User: The target is venom protein 59.1 from Lychas mucronatus.

Target sequence: EQECNCDKSCEPVKDCTFGTAMDKCGCCEVCAVGIGHFCGKFFNNAVCAEGLKCAKLGEGADGEALEICLRA

Starting antibody Fv, with each chain numbered sequentially: VH: QVELVQSGAEVKKPGESLKISCKGSGYTFTNHAVGWVRQAPGKGLEWMGIININNSITRYSPSFQGQVTISADKSISTAYLQWSSLKASDTAMYYCARYSEDKSGLILKYWGQGTLVTVSS VL: DIALTQPASVSGSPGQSITISCTGTSSDIEEYFSLSWYQQHPGKAPKLMIYEVSKRSSGVSNRFSGSKSGNTASLTISGLQAEDEADYYCSSAVYGETGTVFGGGTKLTVL

The predicted pose of the binder on its target:
């Protein structure tokens, strides 16, 4: 929610195997990632495909859990 | 094709430091996560942690948090596993492995040849 | 600890089929994701055989197949050959664990 800045132009997207989604800030369309794939901060703020959610795998020491795309 | 080449075997004494390496070549190494896996003699595989080479963000297994440091040098496509003070119980084979591309899910598709670390007095 | 339990060993004769099981400690199947199988010959790195429960990795013989029922996954090797003698590990991402979990491994002996 914080520190989003849509000043930069968007990179075009093509040939997205899992379709497209809006980036974390809602600024640009990006290629989505599929079920079981890393998402979120660990993987460059990757966004899960439609019908999936970016879910944490357990609890990290400082809330630094890996995240993967699971069915919503 | 994709190849992961690890540094050579090490014989060390308790208390010494060590940094071993895993160099990727061929395909798109910089866009993939690299994991480290330990195998003590005669034992099974243990996941130690992971690094995203592109952004250097790491995550560790609780068993290894604070015990090792995982790092990378993106410019030479190399991941590292490092101990500040080795113990005899660190004797094991250490593998690096590349997670599949974001299209295939959470699997370790490409493996290095392993680095045998022996720690004894 | 969340675990994936495998038998310590299995054996079979050439030409037979064998099955290696991998059972999660939780009865909730949705806690186990991206289940994979790895083959490891002595002194060698593991090799990915099966991913996403039942999909064969590139170049893997169709004698290897994977399946799942409840919280138990199975690797089946048909037409057993001497070179199949190796250790086999299942692996999965698991809720409650950071990262990937490996099963304890199963030694396959070809008689």
């Amino acid at each position: 929610e914080q520190e989003c800045n849509c000043d930069k132009s968007c990179e075009p997207v093509k040939d997205c195997t899992f379709g497209t989604a809006m980036d974390k800030c809602g600024c640009c369309e990006v290629c989505a990632v599929g079920i079981g794939h890393f998402c979120g901060k660990f993987f460059n703020n990757a966004v899960c495909a439609e019908g999936l959610k970016c879910a944490k795998l357990g609890e990290g020491a400082d809330g630094e859990a890996l995240e993967i795309c699971l069915r919503a | 094709q994709v190849e992961l080449v690890q540094s050579g075997a090490e014989v060390k004494k308790p208390g010494e430091s060590l940094k071993i390496s895993c160099k990727g070549s061929g395909y798109t190494f910089t866009n993939h996560a690299v994991g480290w896996v330990r195998q003590a003699p005669g034992k099974g595989l243990e996941w130690m942690g992971i690094i995203n080479i592109n952004n250097s963000i790491t995550r560790y297994s609780p068993s290894f948090q604070g015990q090792v440091t995982i790092s990378a040098d993106k410019s030479i496509s190399t991941a590292y596993l490092q101990w500040s003070s080795l113990k005899a119980s660190d004797t094991a084979m250490y593998y690096c492995a590349r997670y599949s591309e974001d299209k295939s899910g959470l699997i370790l598709k490409y493996w290095g040849q392993g680095t045998l670390v022996t720690v004894s007095s | 600890d969340i675990a994936l339990t495998q038998p310590a060993s299995v054996s079979g004769s050439p030409g037979q089929s064998i099955t290696i099981s991998c059972t999660g400690t939780s009865s909730d199947i949705e806690e186990y994701f991206s289940l994979s199988w790895y083959q490891q010959h002595p002194g060698k790195a593991p090799k990915l055989m099966i991913y996403e429960v039942s999909k064969r990795s590139s170049g893997v013989s169709n004698r290897f197949s994977g399946s799942k029922s409840g919280n138990t996954a199975s690797l089946t090797i048909s037409g057993l050959q001497a070179e199949d003698e190796a250790d086999y590990y299942c692996s999965s991402a698991v809720y409650g664990e950071t990262g990937t979990v490996f099963g304890g491994g199963t030694k396959l002996t070809v008689l």

Expert: All structures and binding outcomes here are model predictions, not measurements.

User: What does the first trial, heavy T58A/E101N with light S57P/Y95L, do?

Expert: It is superior by the score and becomes the current lead. In CDR-H3, heavy E101 only grazes target H37, whereas N101 hydrogen-bonds to it through the backbone, and nearby heavy S104 settles against target G36. Light L95 in CDR-L3 brushes target K56, as the tyrosine does, and also L57. The CDR-H2 and CDR-L2 edits, heavy T58A and light S57P, make no lasting contact. A closer CDR-H3 fit may help, but no edit is isolated.

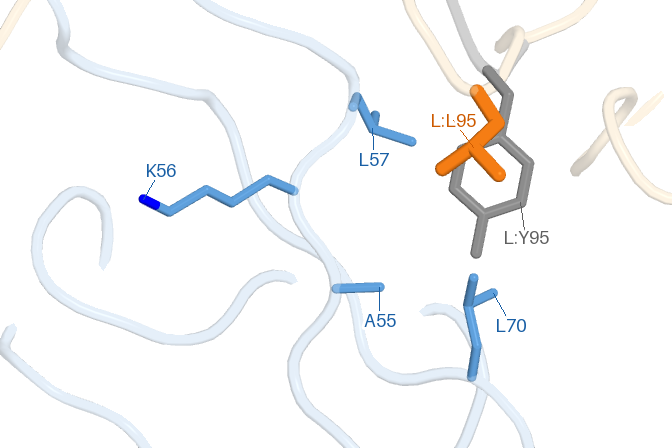
Light Y95L, with the old side chain gray, the new one orange, and target K56, L57 and L70 blue. The close-ups each come from a single predicted structure, whose polar contacts are dashed; a bond that most other predictions lack is treated as absent in the text.

User: What about heavy I51M/S104N with light V94M/G96Y?

Expert: That is inferior to the current lead by the score. Heavy S104 lies against target G36 and hydrogen-bonds to its backbone; asparagine trades this for a backbone bond to target H37. The other edited positions, in CDR-H2 and CDR-L3, stay marginal. Heavy A33 and I57 also lose their packing against target F42 and K41, which may contribute.

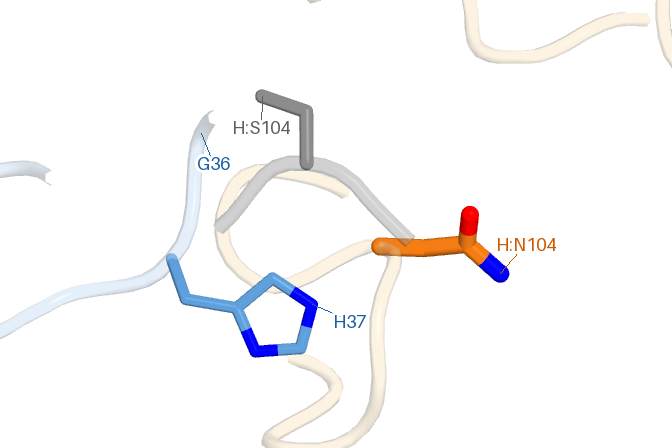
Heavy S104N beside target G36 and H37.

User: And light E97N/G99T, in CDR-L3?

Expert: The score is about level, so neither edit is kept. Light N97 retains the backbone-to-backbone hydrogen bond with target G58, which needs no particular side chain. Light T99 rests against target L66, which glycine scarcely reaches, but the added contact brings no evident benefit.

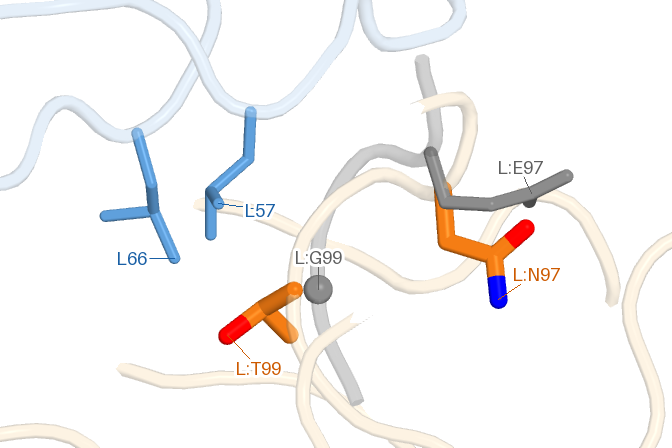
Light E97N/G99T with target L57 and L66.

User: How does heavy S104E with light G96Y fare?

Expert: By the score, it is inferior. Glutamate gives up the serine's contacts with target G36, while light Y96, despite its bulk, only skims target L57 and G58. Both trials containing light G96Y fall behind, but both also change heavy S104, so the cause stays open.

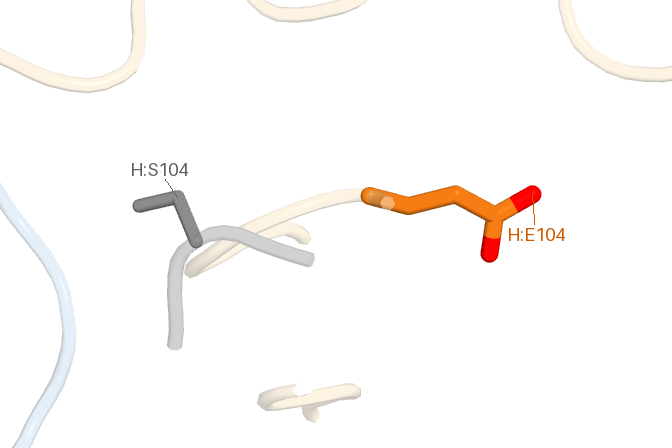
Heavy S104E, with the old binder overlaid on the new pose and no target residue near enough to draw.

User: What happens with heavy L106T and light E97N?

Expert: The pair is inferior by the score. Heavy L106 in CDR-H3 sits against a hydrophobic patch of target F38, L57 and I68. The smaller, polar threonine keeps only F38 and adds a hydrogen bond to the target G36 backbone. Light N97 bonds to the backbone of target E59 instead of G58. The new polar contact may not repay the cost of burying a hydroxyl.

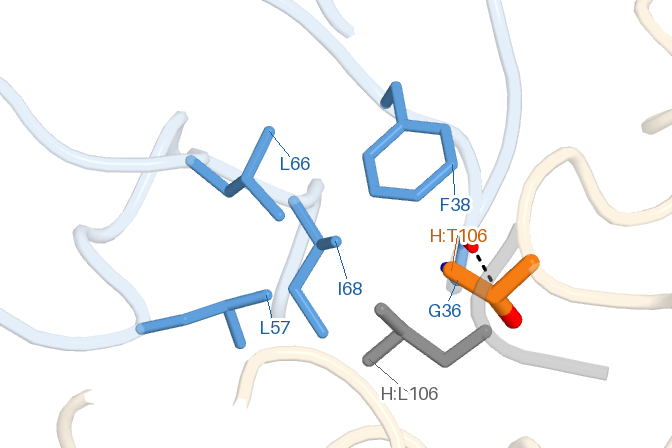
Heavy L106T among target G36, F38, L57 and I68.

User: And light L95R/G99Q?

Expert: This also comes out inferior by the score. Light R95 remains in faint contact, now with target L57 and L70, and light Q99 loses the glycine's slight touch on target L66. CDR-H3 sheds packing against target G36 and I68. A charge beside two leucines is plausibly a poor match, though it is not tested alone.

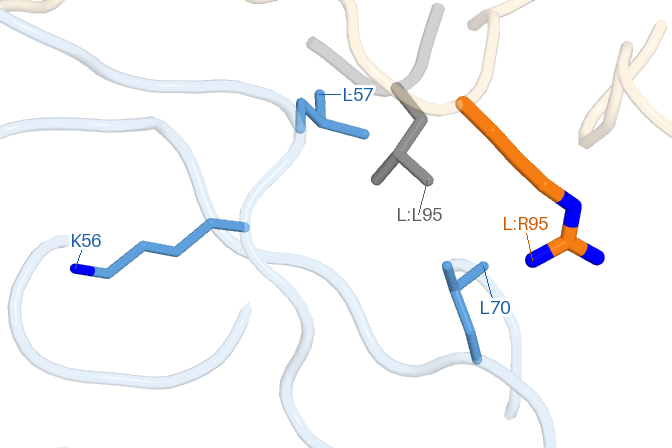
Light L95R near target K56, L57 and L70.

User: What comes of heavy S104D with light T98A?

Expert: It roughly ties by the score, and the current lead stays. Aspartate drops the serine's contacts with target G36, suggesting that they are dispensable. In CDR-L3, light T98 loosely borders target L57 through G60 and L66; the shorter alanine reaches only the leucines. A new salt bridge between light E30 and target R71 may offset the losses.

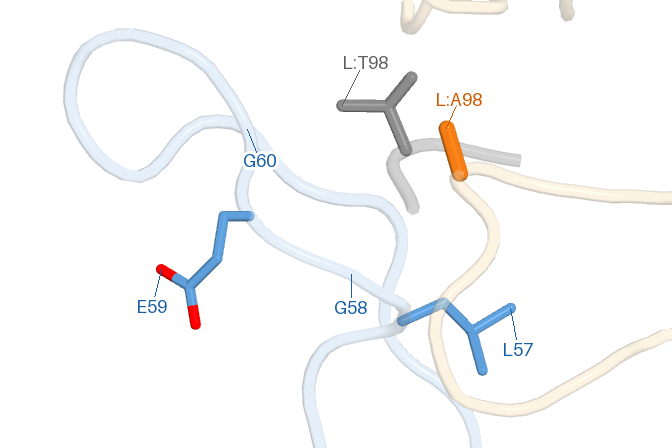
Light T98A alongside target L57, G58, E59 and G60.

User: How about heavy D102S with light F33L/E97M/T98S?

Expert: It is far inferior by the score, and no reliable bound arrangement is predicted. In the current lead, light F33 in CDR-L1 presses against target L57 and L70, light E97 bonds to target G58 through the backbone, and heavy D102 and light T98 make glancing contacts. Losing the aromatic ring could matter, but there are no trustworthy new contacts to check that against.

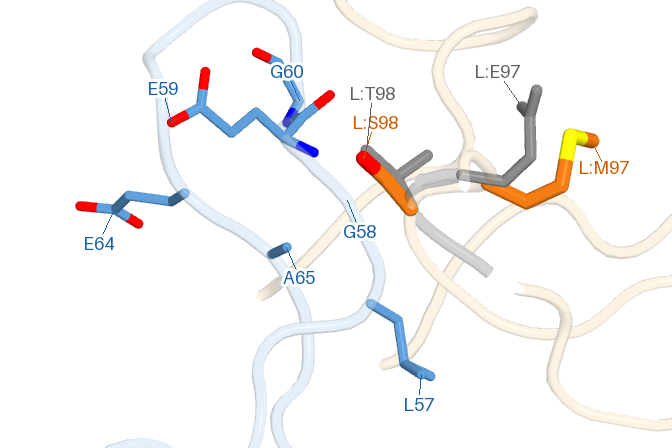
Light E97M/T98S with target L57 through G60, E64 and A65.

User: What does heavy S104P/L106V with light E97N/T98G give?

Expert: The score hardly moves, so the edits are left behind. Heavy P104 only grazes target I35 and G36, and heavy V106 keeps target F38 but loses L57 and I68. Light N97 loses the backbone bond to target G58 as light G98 forms one with L57. New CDR-L1 contacts with target I35 and R71 may balance the thinner CDR-H3 packing.

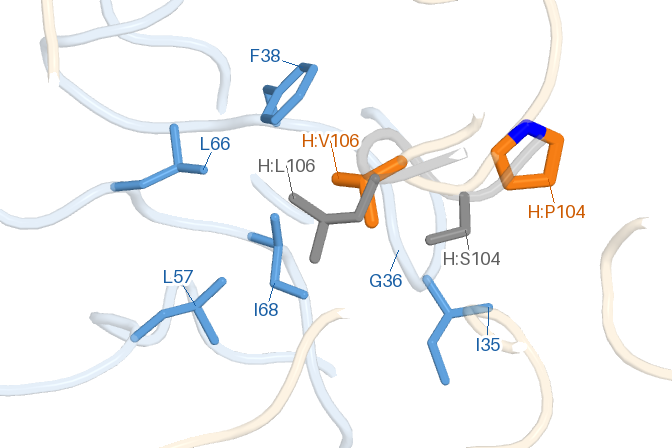
Heavy S104P/L106V with target I35, G36, F38, L57 and I68.

User: And heavy N54D with light A93L?

Expert: This design is superior by the score and becomes the current lead. In CDR-H2, heavy D54 hydrogen-bonds to target N44, where asparagine has no stable contact. In CDR-L3, light A93 hardly reaches target L57, while the longer leucine meets the target F38 ring. Either gain could outweigh the contacts that heavy S104 and G105 lose with target G36.

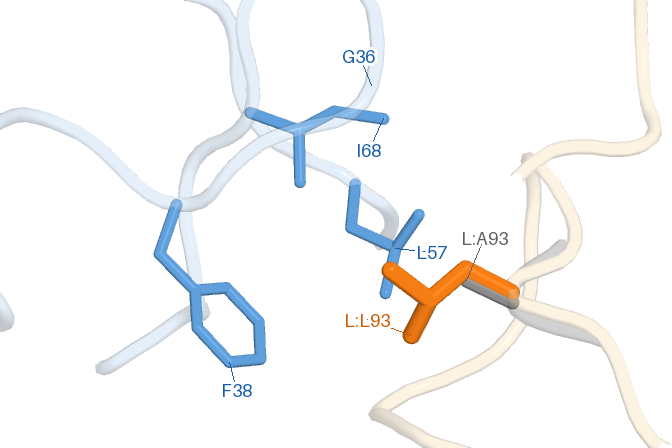
Light A93L near target G36, F38, L57 and I68, with the old binder overlaid on the new pose.

User: What about heavy D54N with light E52S?

Expert: Superior by the score, it takes over as the current lead. Restoring heavy N54 reduces the bond with target N44 to a light touch, and light position 52 in CDR-L2 has no persistent contact either way. The contacts do not explain the gain. Heavy D54 is evidently unnecessary here, while light L93 carries forward.

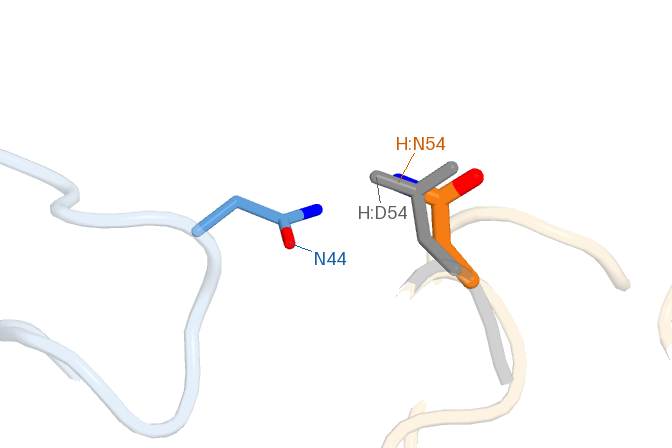
Heavy D54N next to target N44.

User: How does heavy I51W/N52W/R59M with light L93Y do?

Expert: By the score it is far inferior, with no dependable placement on the target. In the current lead's CDR-H2, heavy I51 skims target F42, heavy N52 lies against F42 and bonds to its backbone, and heavy R59 forms a salt bridge with target E64. Light L93 now rests on target L57. Three large aromatics may crowd the interface while methionine removes a charge pair, but their effects cannot be separated.

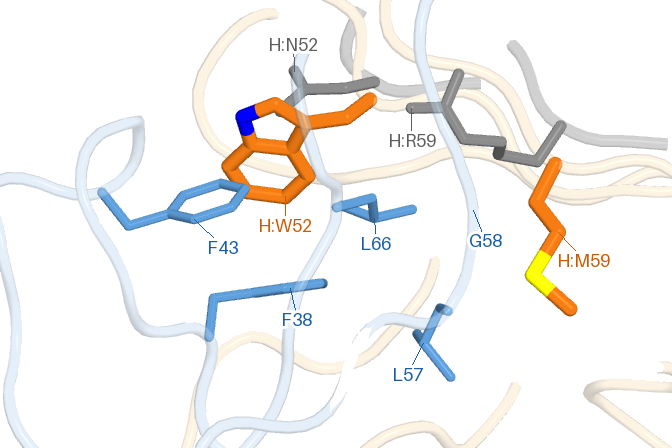
Heavy N52W/R59M with target F38, F43, L57 and L66, the old binder overlaid on the new pose.

User: And heavy S104N with light G96S?

Expert: It is about even by the score and is not adopted. Heavy position 104 holds no steady contact before or after. Light S96 loses the glycine's backbone bond to target L57, and light L95 comes away from target L57 and L70. New contacts from heavy N31 to target F43 and N44 may compensate.

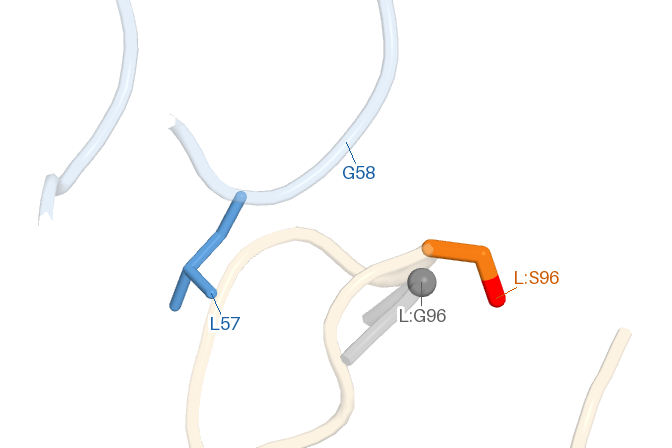
Light G96S beside target L57 and G58.

User: What is the result of heavy K103I with light E97N?

Expert: The result is inferior by the score. Heavy K103 in CDR-H3 brushes target T17 and F18, which isoleucine does not. Light N97 gains a backbone bond with target G58, but heavy D102 loses its bond to target H37 and light L95 its packing against L57. The cost may lie with these neighbours.

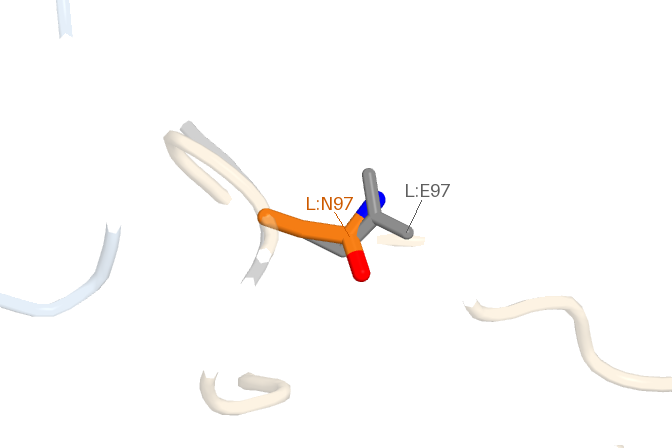
Light E97N, with no target residue close enough to show.

User: What about heavy L106S with light G96Q?

Expert: It is probably inferior by the score, so the current lead stands. Heavy L106 here contacts target H37 and F38; serine keeps F38 and hydrogen-bonds to the backbone of G36 and F38. Light Q96 loses the backbone bond to target L57, and light L95 leaves target L57 and L70. The added hydrogen bonds seem not to make up for those losses.

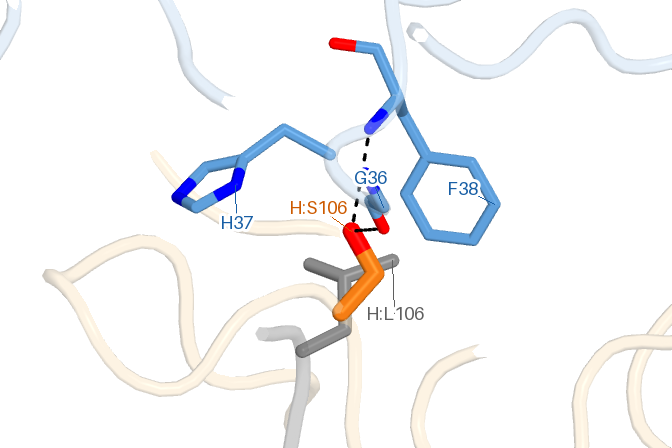
Heavy L106S with target G36, H37 and F38.

User: And heavy S104P with light G96S/E97N/T98A?

Expert: That combination is inferior by the score. The binder shifts: heavy P104 gains packing against target G36 and H37, and light A98 against L57, while light S96 and N97 lose touch with the target. Heavy W47 and I50 come off target L66, and I50 off F38 too. The local gains appear to cost central hydrophobic contacts.

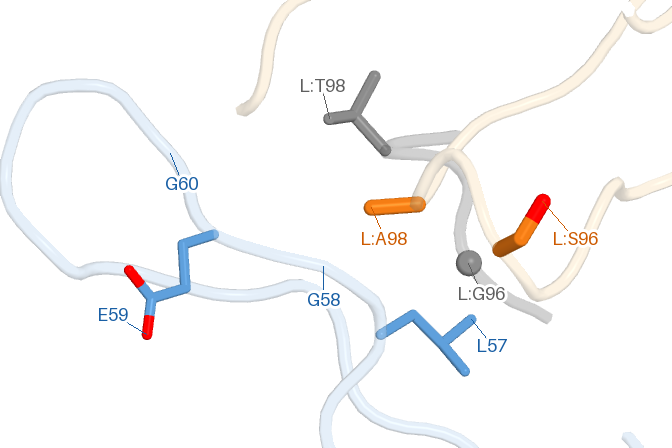
Light G96S/T98A beside target L57 through G60.

User: How does heavy I57R/L106V compare?

Expert: It proves inferior by the score. Heavy R57 in CDR-H2 keeps the isoleucine's packing against target K41 and F42 and adds a bond to the K41 backbone. Heavy V106 still meets target H37 and F38. These contacts do not explain the drop, though a positive charge near lysine could, as could heavy A33 and W47 leaving target F42 and L66.

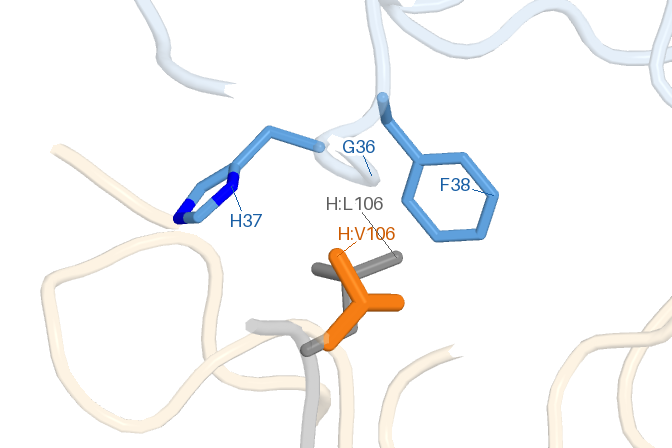
Heavy L106V near target G36, H37 and F38.

User: What does heavy I57D/N101S do?

Expert: The design is far inferior by the score. Heavy D57 keeps target F42 but loses K41, forming no salt bridge despite the opposite charge. Heavy S101 loses the asparagine's packing against target H37, and heavy A33 and N55 let go of target F42. The lysine may serve mainly as a hydrocarbon surface, which would suit isoleucine, although either edit could be responsible.

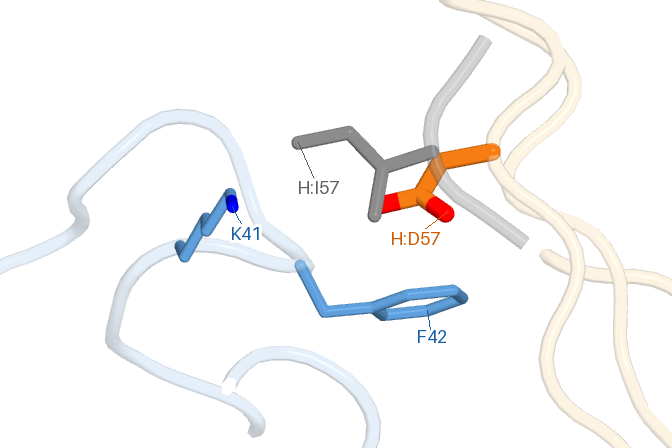
Heavy I57D beside target K41 and F42.

User: And heavy I57L/R59M?

Expert: By the score, this too is far inferior. Heavy M59 preserves packing along target E64, A65 and L66 but cannot form the arginine's salt bridge to E64. Heavy L57, branched differently from isoleucine, loses target K41. Heavy A33 and N55 also release target F42, and heavy Y99 releases F38, so modest substitutions together seem to loosen a wide area.

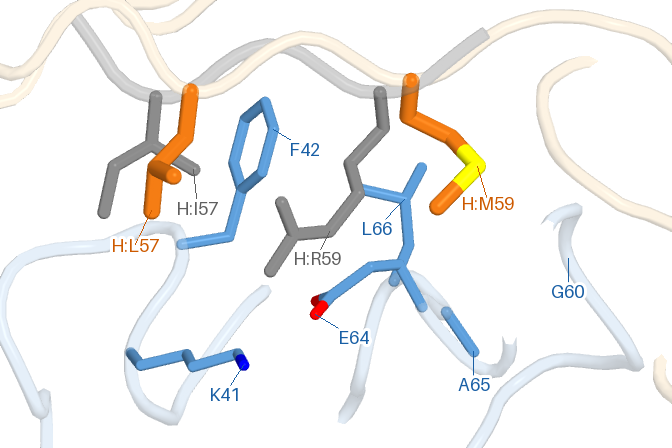
Heavy I57L/R59M with target K41, F42, E64, A65 and L66.

User: Which design is best overall, and what does this target want?

Expert: The best is the current lead, carrying heavy T58A/E101N and light E52S/S57P/A93L/Y95L. It is far superior to the start by the score, and its interface is predicted with moderate confidence.

Its sequence: VH: QVELVQSGAEVKKPGESLKISCKGSGYTFTNHAVGWVRQAPGKGLEWMGIININNSIARYSPSFQGQVTISADKSISTAYLQWSSLKASDTAMYYCARYSNDKSGLILKYWGQGTLVTVSS VL: DIALTQPASVSGSPGQSITISCTGTSSDIEEYFSLSWYQQHPGKAPKLMIYSVSKRPSGVSNRFSGSKSGNTASLTISGLQAEDEADYYCSSLVLGETGTVFGGGTKLTVL

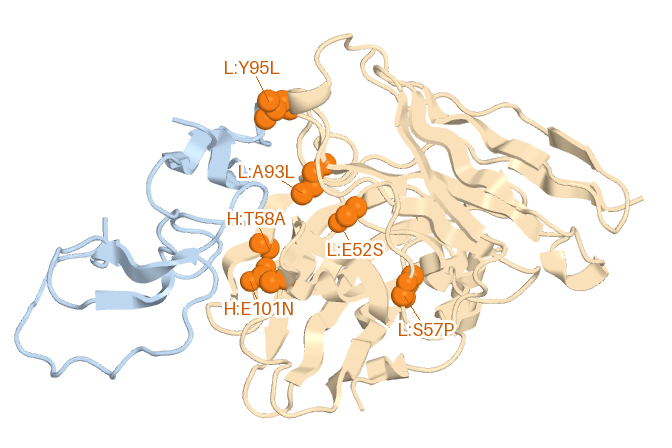
The whole final complex, with the target pale blue, the binder pale orange and side chains that differ from the start as orange spheres.

The predictions favor hydrophobic cover for the target's exposed phenylalanines and leucines. Heavy A33, I50 and I57 surround target F42; heavy I50, Y99 and L106 meet target F38; and heavy W47 and I50 cover target L66. Light F33, L93 and L95 supply aromatic and aliphatic surface for target L57, I68 and L70.

Around that core, they favor well-placed polar groups. Heavy N52 and N55 bond to the target F42 backbone, heavy N55 also to target N44, and positively charged heavy R59 pairs with target E64. Heavy N101 and the heavy D102 backbone engage target H37, while light G96 pairs its backbone with target L57.

Because the edits come in groups, the cautions are inferences. The predictions favor keeping heavy I57, heavy R59 and light F33, and avoiding small polar residues at heavy 106, arginine at light 95 and several bulky aromatics at once in CDR-H2 and CDR-L3. Heavy 104 and light 97 to 99 tolerate some changes without gain, and extra hydrogen bonds are no dependable substitute for hydrophobic fit.